Q: The target is an AMP-dependent synthetase/ligase domain-containing protein from Euteleostomi, possibly just one domain of it, and the binder is a nanobody of 122 residues.

Target sequence: MLIGDKRKFLSMLLTLKCACNAETMEPTDELSLEAVEYCQQLGSQATKVSDIIGGKDKEIYRSIQEGIDHVNSRAISNAQRIQKWAVLGRDFSIAGGELGPTMKLRRSVVLEMYHKEIESFYTE

Starting design: QVQLQESGGGLVQAGGSLRLSCAAAGRTSSIVIMGWFRQAPGKEREFVGTMLWLSGETYYADSVKGRFIISRDNAKNTVYLQMNSLKPEDTAVYYCAARARVSSGGIFDIYWGQGTQVTVSS

How does this design sit on the target?

A: Every structure here, and every gain or loss in binding, comes from computation rather than measurement. Numbering is sequential along each chain, with no antibody scheme.

All three CDRs approach a target helix. CDR1 rests on its M113, CDR2 hydrogen-bonds to its S108 and E112 and to the nearby R106, and CDR3 reaches its M113, Y114, K116 and E117. Framework residues and the rest of CDR3 cover target loops around E26, I94 to E98, and P101. Each mutant is compared with the current lead, initially this design.

Q: Is the mutant with L to Y at position 52 predicted to be better, worse or tied?

A: Worse. In CDR2, L52 packs against V109 and E112 of the target helix. With tyrosine there is no reliable pose, so its contacts are unknown. The larger ring may not fit where leucine does.

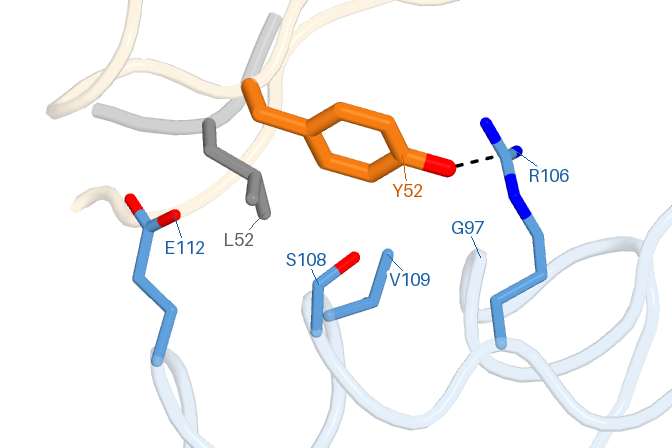
L to Y at binder position 52 near target V109 and E112, with the old side chain gray, the new one orange and target residues blue. Throughout, dashed lines are the polar contacts of just the one model drawn; the text follows the consensus of the predictions, so the two can differ.

Q: Is F to Y at position 108 bad news for predicted binding?

A: Yes, very bad news. F108 of CDR3 lies against the target's M113 and Y114, and the mutant cannot be placed with confidence. Tyrosine adds only a hydroxyl, which suggests a snug, nonpolar site.

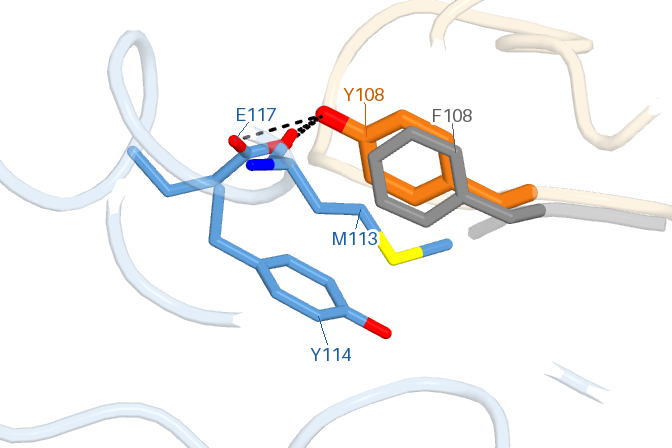
F to Y at binder position 108, with target M113, Y114 and E117.

Q: Could R to L at position 101 give the binder a tighter hold?

A: No, the predicted hold is far looser. R101 in CDR3 forms a salt bridge with target E117, hydrogen-bonds to the backbone of M113 and packs against K116. Leucine can supply neither the charge nor the hydrogen bond, which may be why no dependable pose emerges.

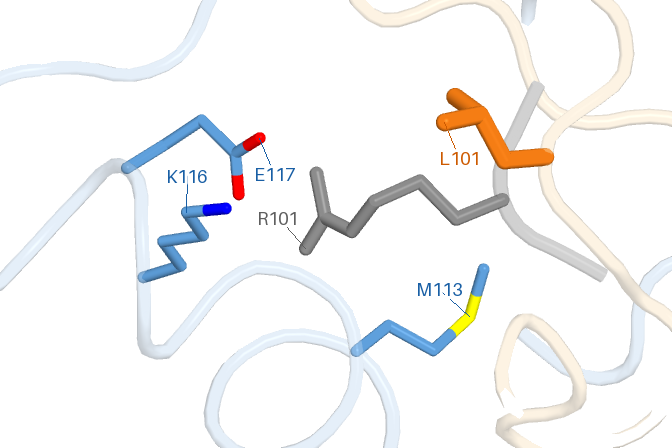
R to L at binder position 101, laid onto the earlier design's pose, with target M113, K116 and E117.

Q: Does F to V at position 108 make this a weaker binder?

A: Yes, it is predicted to be much weaker, and the pose is again uncertain. Valine is nonpolar but probably too short to cover the target's M113 and Y114 as the ring does. Together with the tyrosine result, this points to shape mattering as well as hydrophobicity.

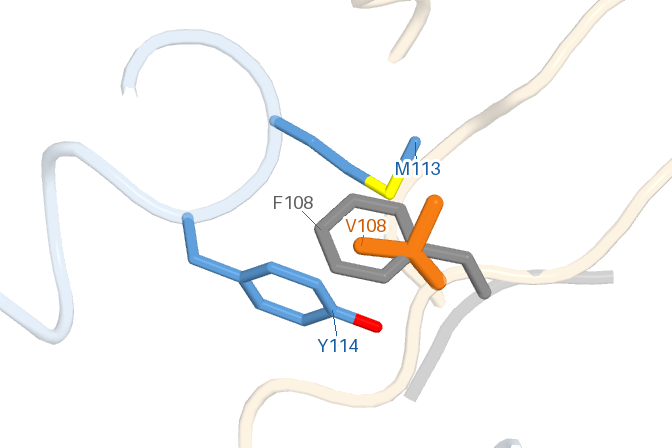
F to V at binder position 108, with target M113 and Y114.

Q: Could I to T at position 110 boost binding?

A: Yes, a boost is predicted. I110 of CDR3 packs against the target's E26, A95 and G96, whereas threonine hydrogen-bonds to E26. A small polar side chain plausibly suits a spot lined with a carboxylate and backbone groups. The binder's I107 also gains packing on target R90, and its F108 a backbone hydrogen bond to the same residue, while its R99 loses a bond to the target's G96 backbone. This mutant becomes the current lead.

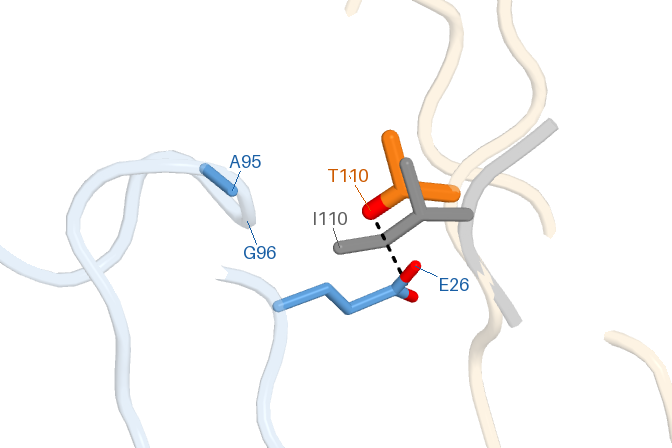
I to T at binder position 110, with target E26, A95 and G96.

Q: With T110 in place, is R to L at position 101 predicted to be better, worse or tied?

A: Worse. In the current lead, R101 sits close to the like charge of target K116, but still pairs with E117 and bonds to the M113 backbone. Leucine makes no lasting contact with the target. Those polar interactions seem to outweigh any repulsion from the lysine.

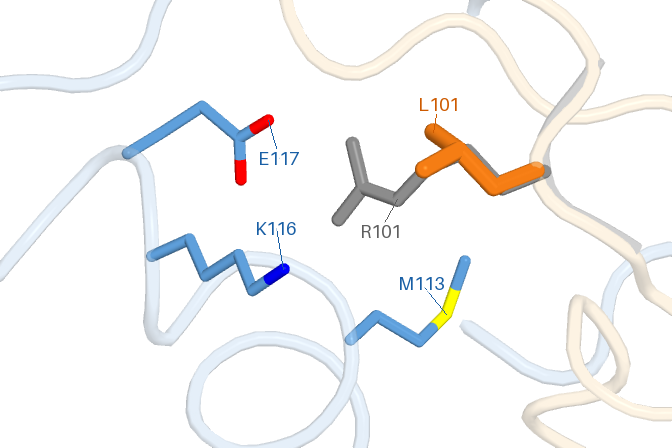
R to L at binder position 101, with target M113, K116 and E117.

Q: Is D to T at position 109 bad news for the binder?

A: Yes, predicted binding falls sharply. In the current lead, D109 of CDR3 forms a salt bridge with target R90. Threonine is polar but uncharged, and the mutant has no trustworthy pose. The charge pair may help anchor CDR3.

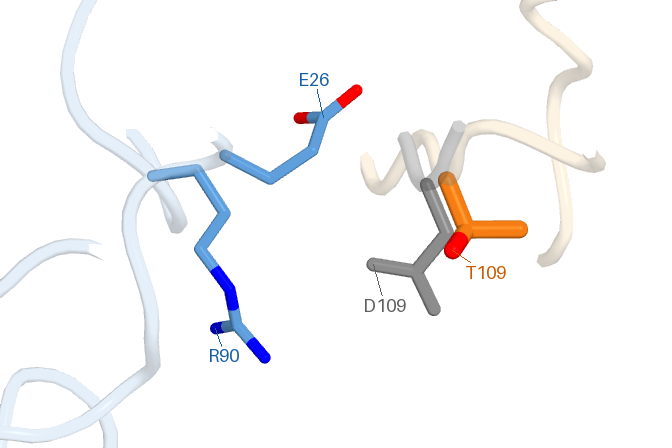
D to T at binder position 109, with target E26 and R90.

Q: Could D to Y at position 109 tighten the hold?

A: No, the modelled hold is far looser. The salt bridge to target R90 goes, and tyrosine finds no steady partner. The binder's framework E44 and R45 pick up target M25 and T24, but its F37 loses target I94, its T50 loses R106 and its I107 loses R90. Such scattered changes suggest that the binder shifts without the charge pair.

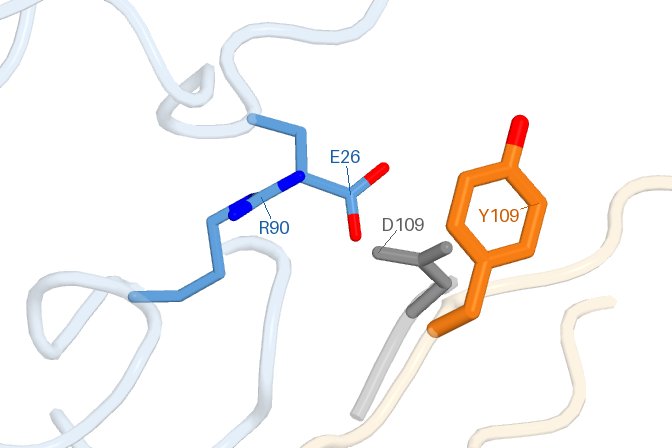
D to Y at binder position 109, with target E26 and R90.

Q: Does G to P at position 106 weaken the binder?

A: No, it is predicted to bind more strongly. G106 in CDR3 offers only a backbone hydrogen bond to target E117. Proline packs against the target's L88, Y114 and E117, and its backbone bonds to that of G89. The ring probably fills a partly nonpolar hollow while stiffening the loop. The binder's I107 moves from target R90 to I53, its F108 loses the bond to R90, and its F47 loses contact with target I94. The current lead now carries P106 and T110.

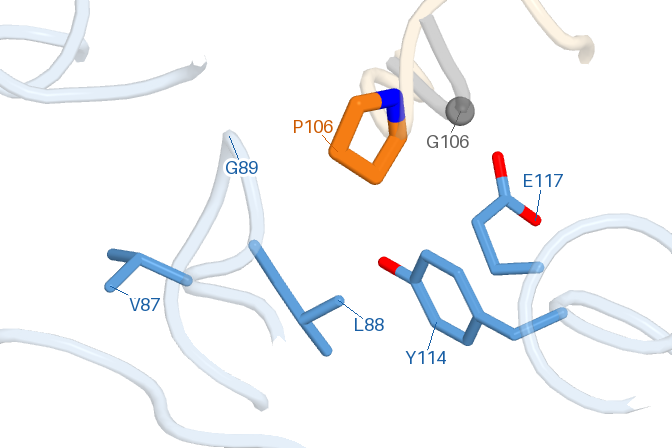
G to P at binder position 106, with target L88, G89, Y114 and E117.

Q: Could Y to I at position 59 improve binding?

A: No, it is expected to reduce it. Y59 in CDR2 lies across the target's P101 and R106, while isoleucine touches only R106. The binder's T50 also loses its hydrogen bond to that arginine. A broad ring may be needed to reach the proline and keep the arginine in position.

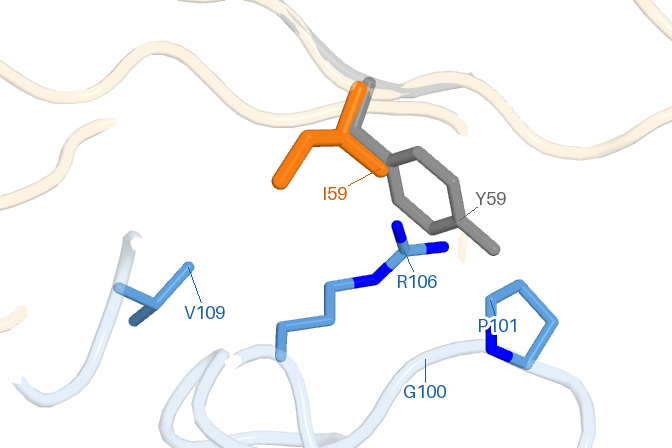
Y to I at binder position 59, with target P101 and R106.

Q: On the current lead, is F to Y at position 108 predicted to be better, worse or tied?

A: Far worse. Tyrosine keeps the packing on target M113 and Y114 and adds a hydrogen bond to the M113 backbone, but the binder's R101 loses its own bond to that backbone. The hydroxyl may compete with the arginine, although this exchange alone hardly explains so large a drop.

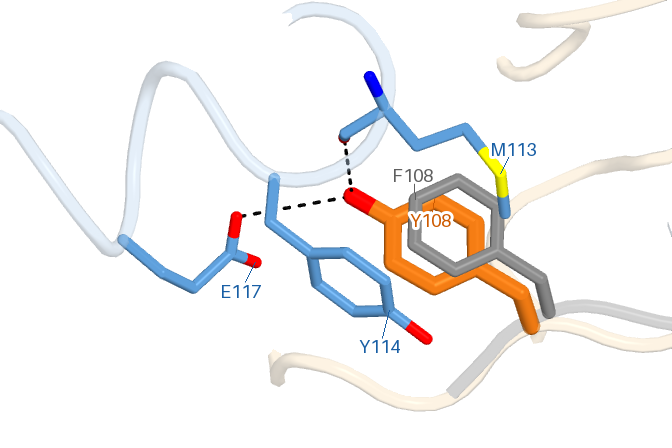
F to Y at binder position 108, with target M113, Y114 and E117.

Q: Is Y to R at position 59 bad news for predicted binding?

A: Yes, it is a large setback. Arginine still packs against target R106, but now brings positive charges together. As with isoleucine, the contact with target P101 and the bond from binder T50 to R106 disappear. The binder's T110 gains some packing on target E26. Repulsion probably explains why arginine fares so poorly here.

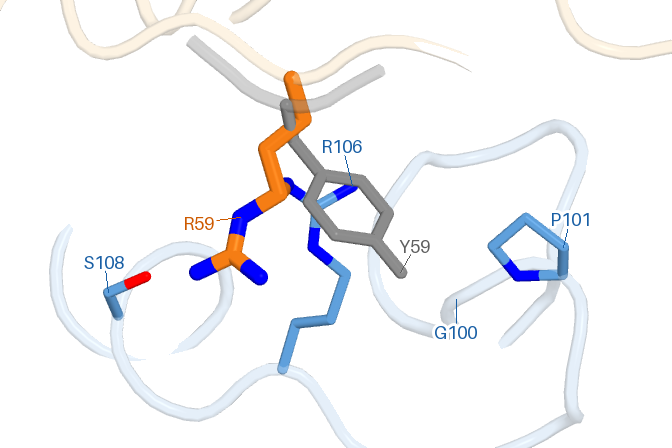
Y to R at binder position 59, with target P101 and R106.

Q: Could I to L at position 33 give a tighter hold?

A: Yes, the predicted hold is tighter. In CDR1, isoleucine touches target M113, whereas leucine rests on G97 in a target loop. The binder's L52 also gains packing on target S108. Moving the side-chain branch outward may improve the fit, though the contacts do not settle the reason. L33 joins P106 and T110 in the current lead.

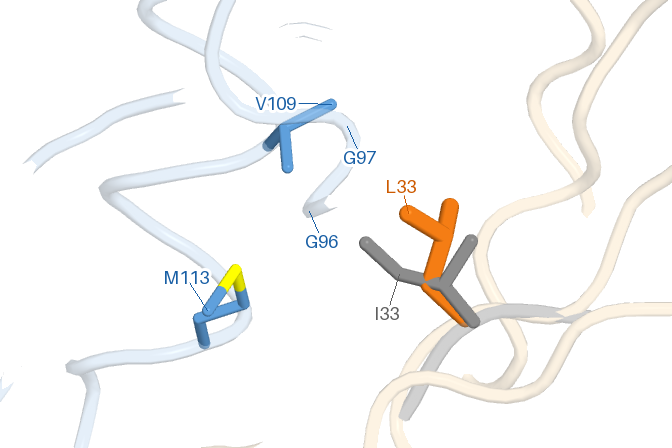
I to L at binder position 33, with target G97 and M113.

Q: Does E to M at position 57 make the binder weaker?

A: Yes, weaker in the prediction. E57 of CDR2 hydrogen-bonds to target S108, while methionine merely packs against it. A carboxylate is likely the better partner for a serine. The binder's T110, which in the current lead bonds to the backbone of target A95, loses that bond too.

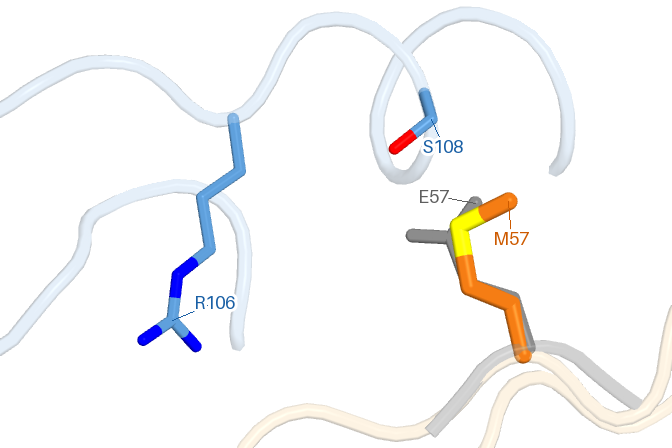
E to M at binder position 57, with target R106 and S108.

Q: Could P to Y at position 106 boost binding?

A: No, computed binding declines. Tyrosine keeps proline's contacts with target L88, G89, Y114 and E117, and also reaches A86. The binder's I107 gains packing on target R90 and its T110 a bond to E26, while its R99 loses packing on M113. The contacts do not account for the decline, so proline's advantage may lie in restraining the loop.

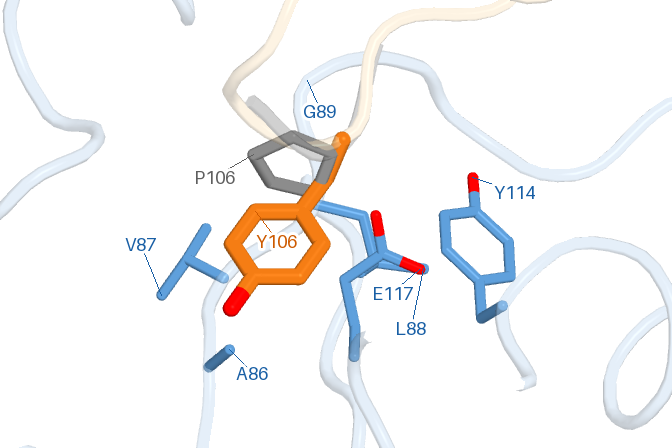
P to Y at binder position 106, with target A86, L88, G89, Y114 and E117.

Q: With L33, P106 and T110 present, is D to Y at position 109 predicted to be better, worse or tied?

A: Far worse. The salt bridge with target R90 is again lost, and tyrosine makes no stable contact. The binder's R99 regains its bond to the target's G96 backbone, and its T110 switches from target A95 to E26, but these changes apparently cannot replace the charge pair.

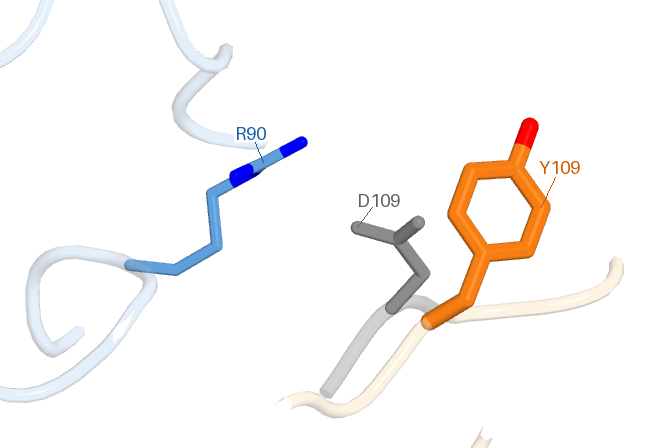
D to Y at binder position 109, with target R90.

Q: Which design comes out best overall?

A: The one combining I to L at position 33, G to P at position 106 and I to T at position 110. It is predicted to bind far better than the starting design, with a confidently modelled interface.

Final design: QVQLQESGGGLVQAGGSLRLSCAAAGRTSSIVLMGWFRQAPGKEREFVGTMLWLSGETYYADSVKGRFIISRDNAKNTVYLQMNSLKPEDTAVYYCAARARVSSGPIFDTYWGQGTQVTVSS

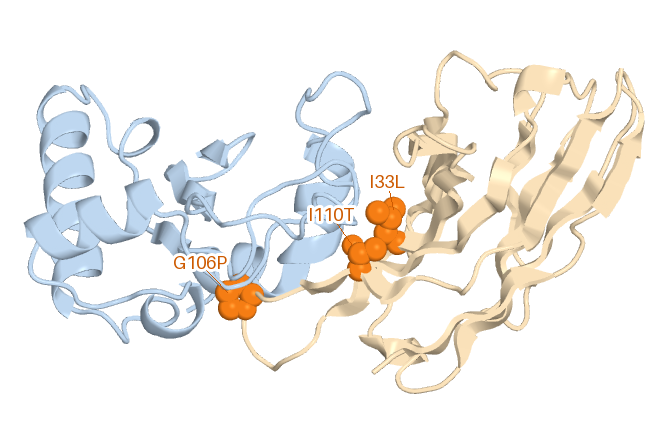
The whole final complex, with the target pale blue, the binder pale orange and the side chains that differ from the start as orange spheres.

Q: What does this target want from a binder?

A: The predictions favor a CDR3 held by charge pairs and close packing. Binder R101 meets target E117 and the M113 backbone, binder D109 pairs with target R90, and binder F108 covers target M113 and Y114. Proline is preferred at binder position 106, against target L88 and Y114, and threonine at 110, where it can bond to the target's E26 or A95 backbone.

Outside CDR3, they favor leucine at binder positions 33 and 52, an aromatic ring at 59 across target P101 and R106, and a hydrogen-bonding glutamate at 57 for target S108. The CDR2 bonds to target E112, the salt bridge from binder R99 to target E98, and the framework contacts of F37, F47 and W112 also feature in the final model, but no substitution probes them directly.

The predictions argue against removing the charge at binder position 101 or 109, placing a positive charge beside target R106, and shrinking binder F108 or giving it a hydroxyl. They also disfavor tyrosine in place of binder L52 or P106: a bigger side chain, even one that touches more of the target, need not fit better.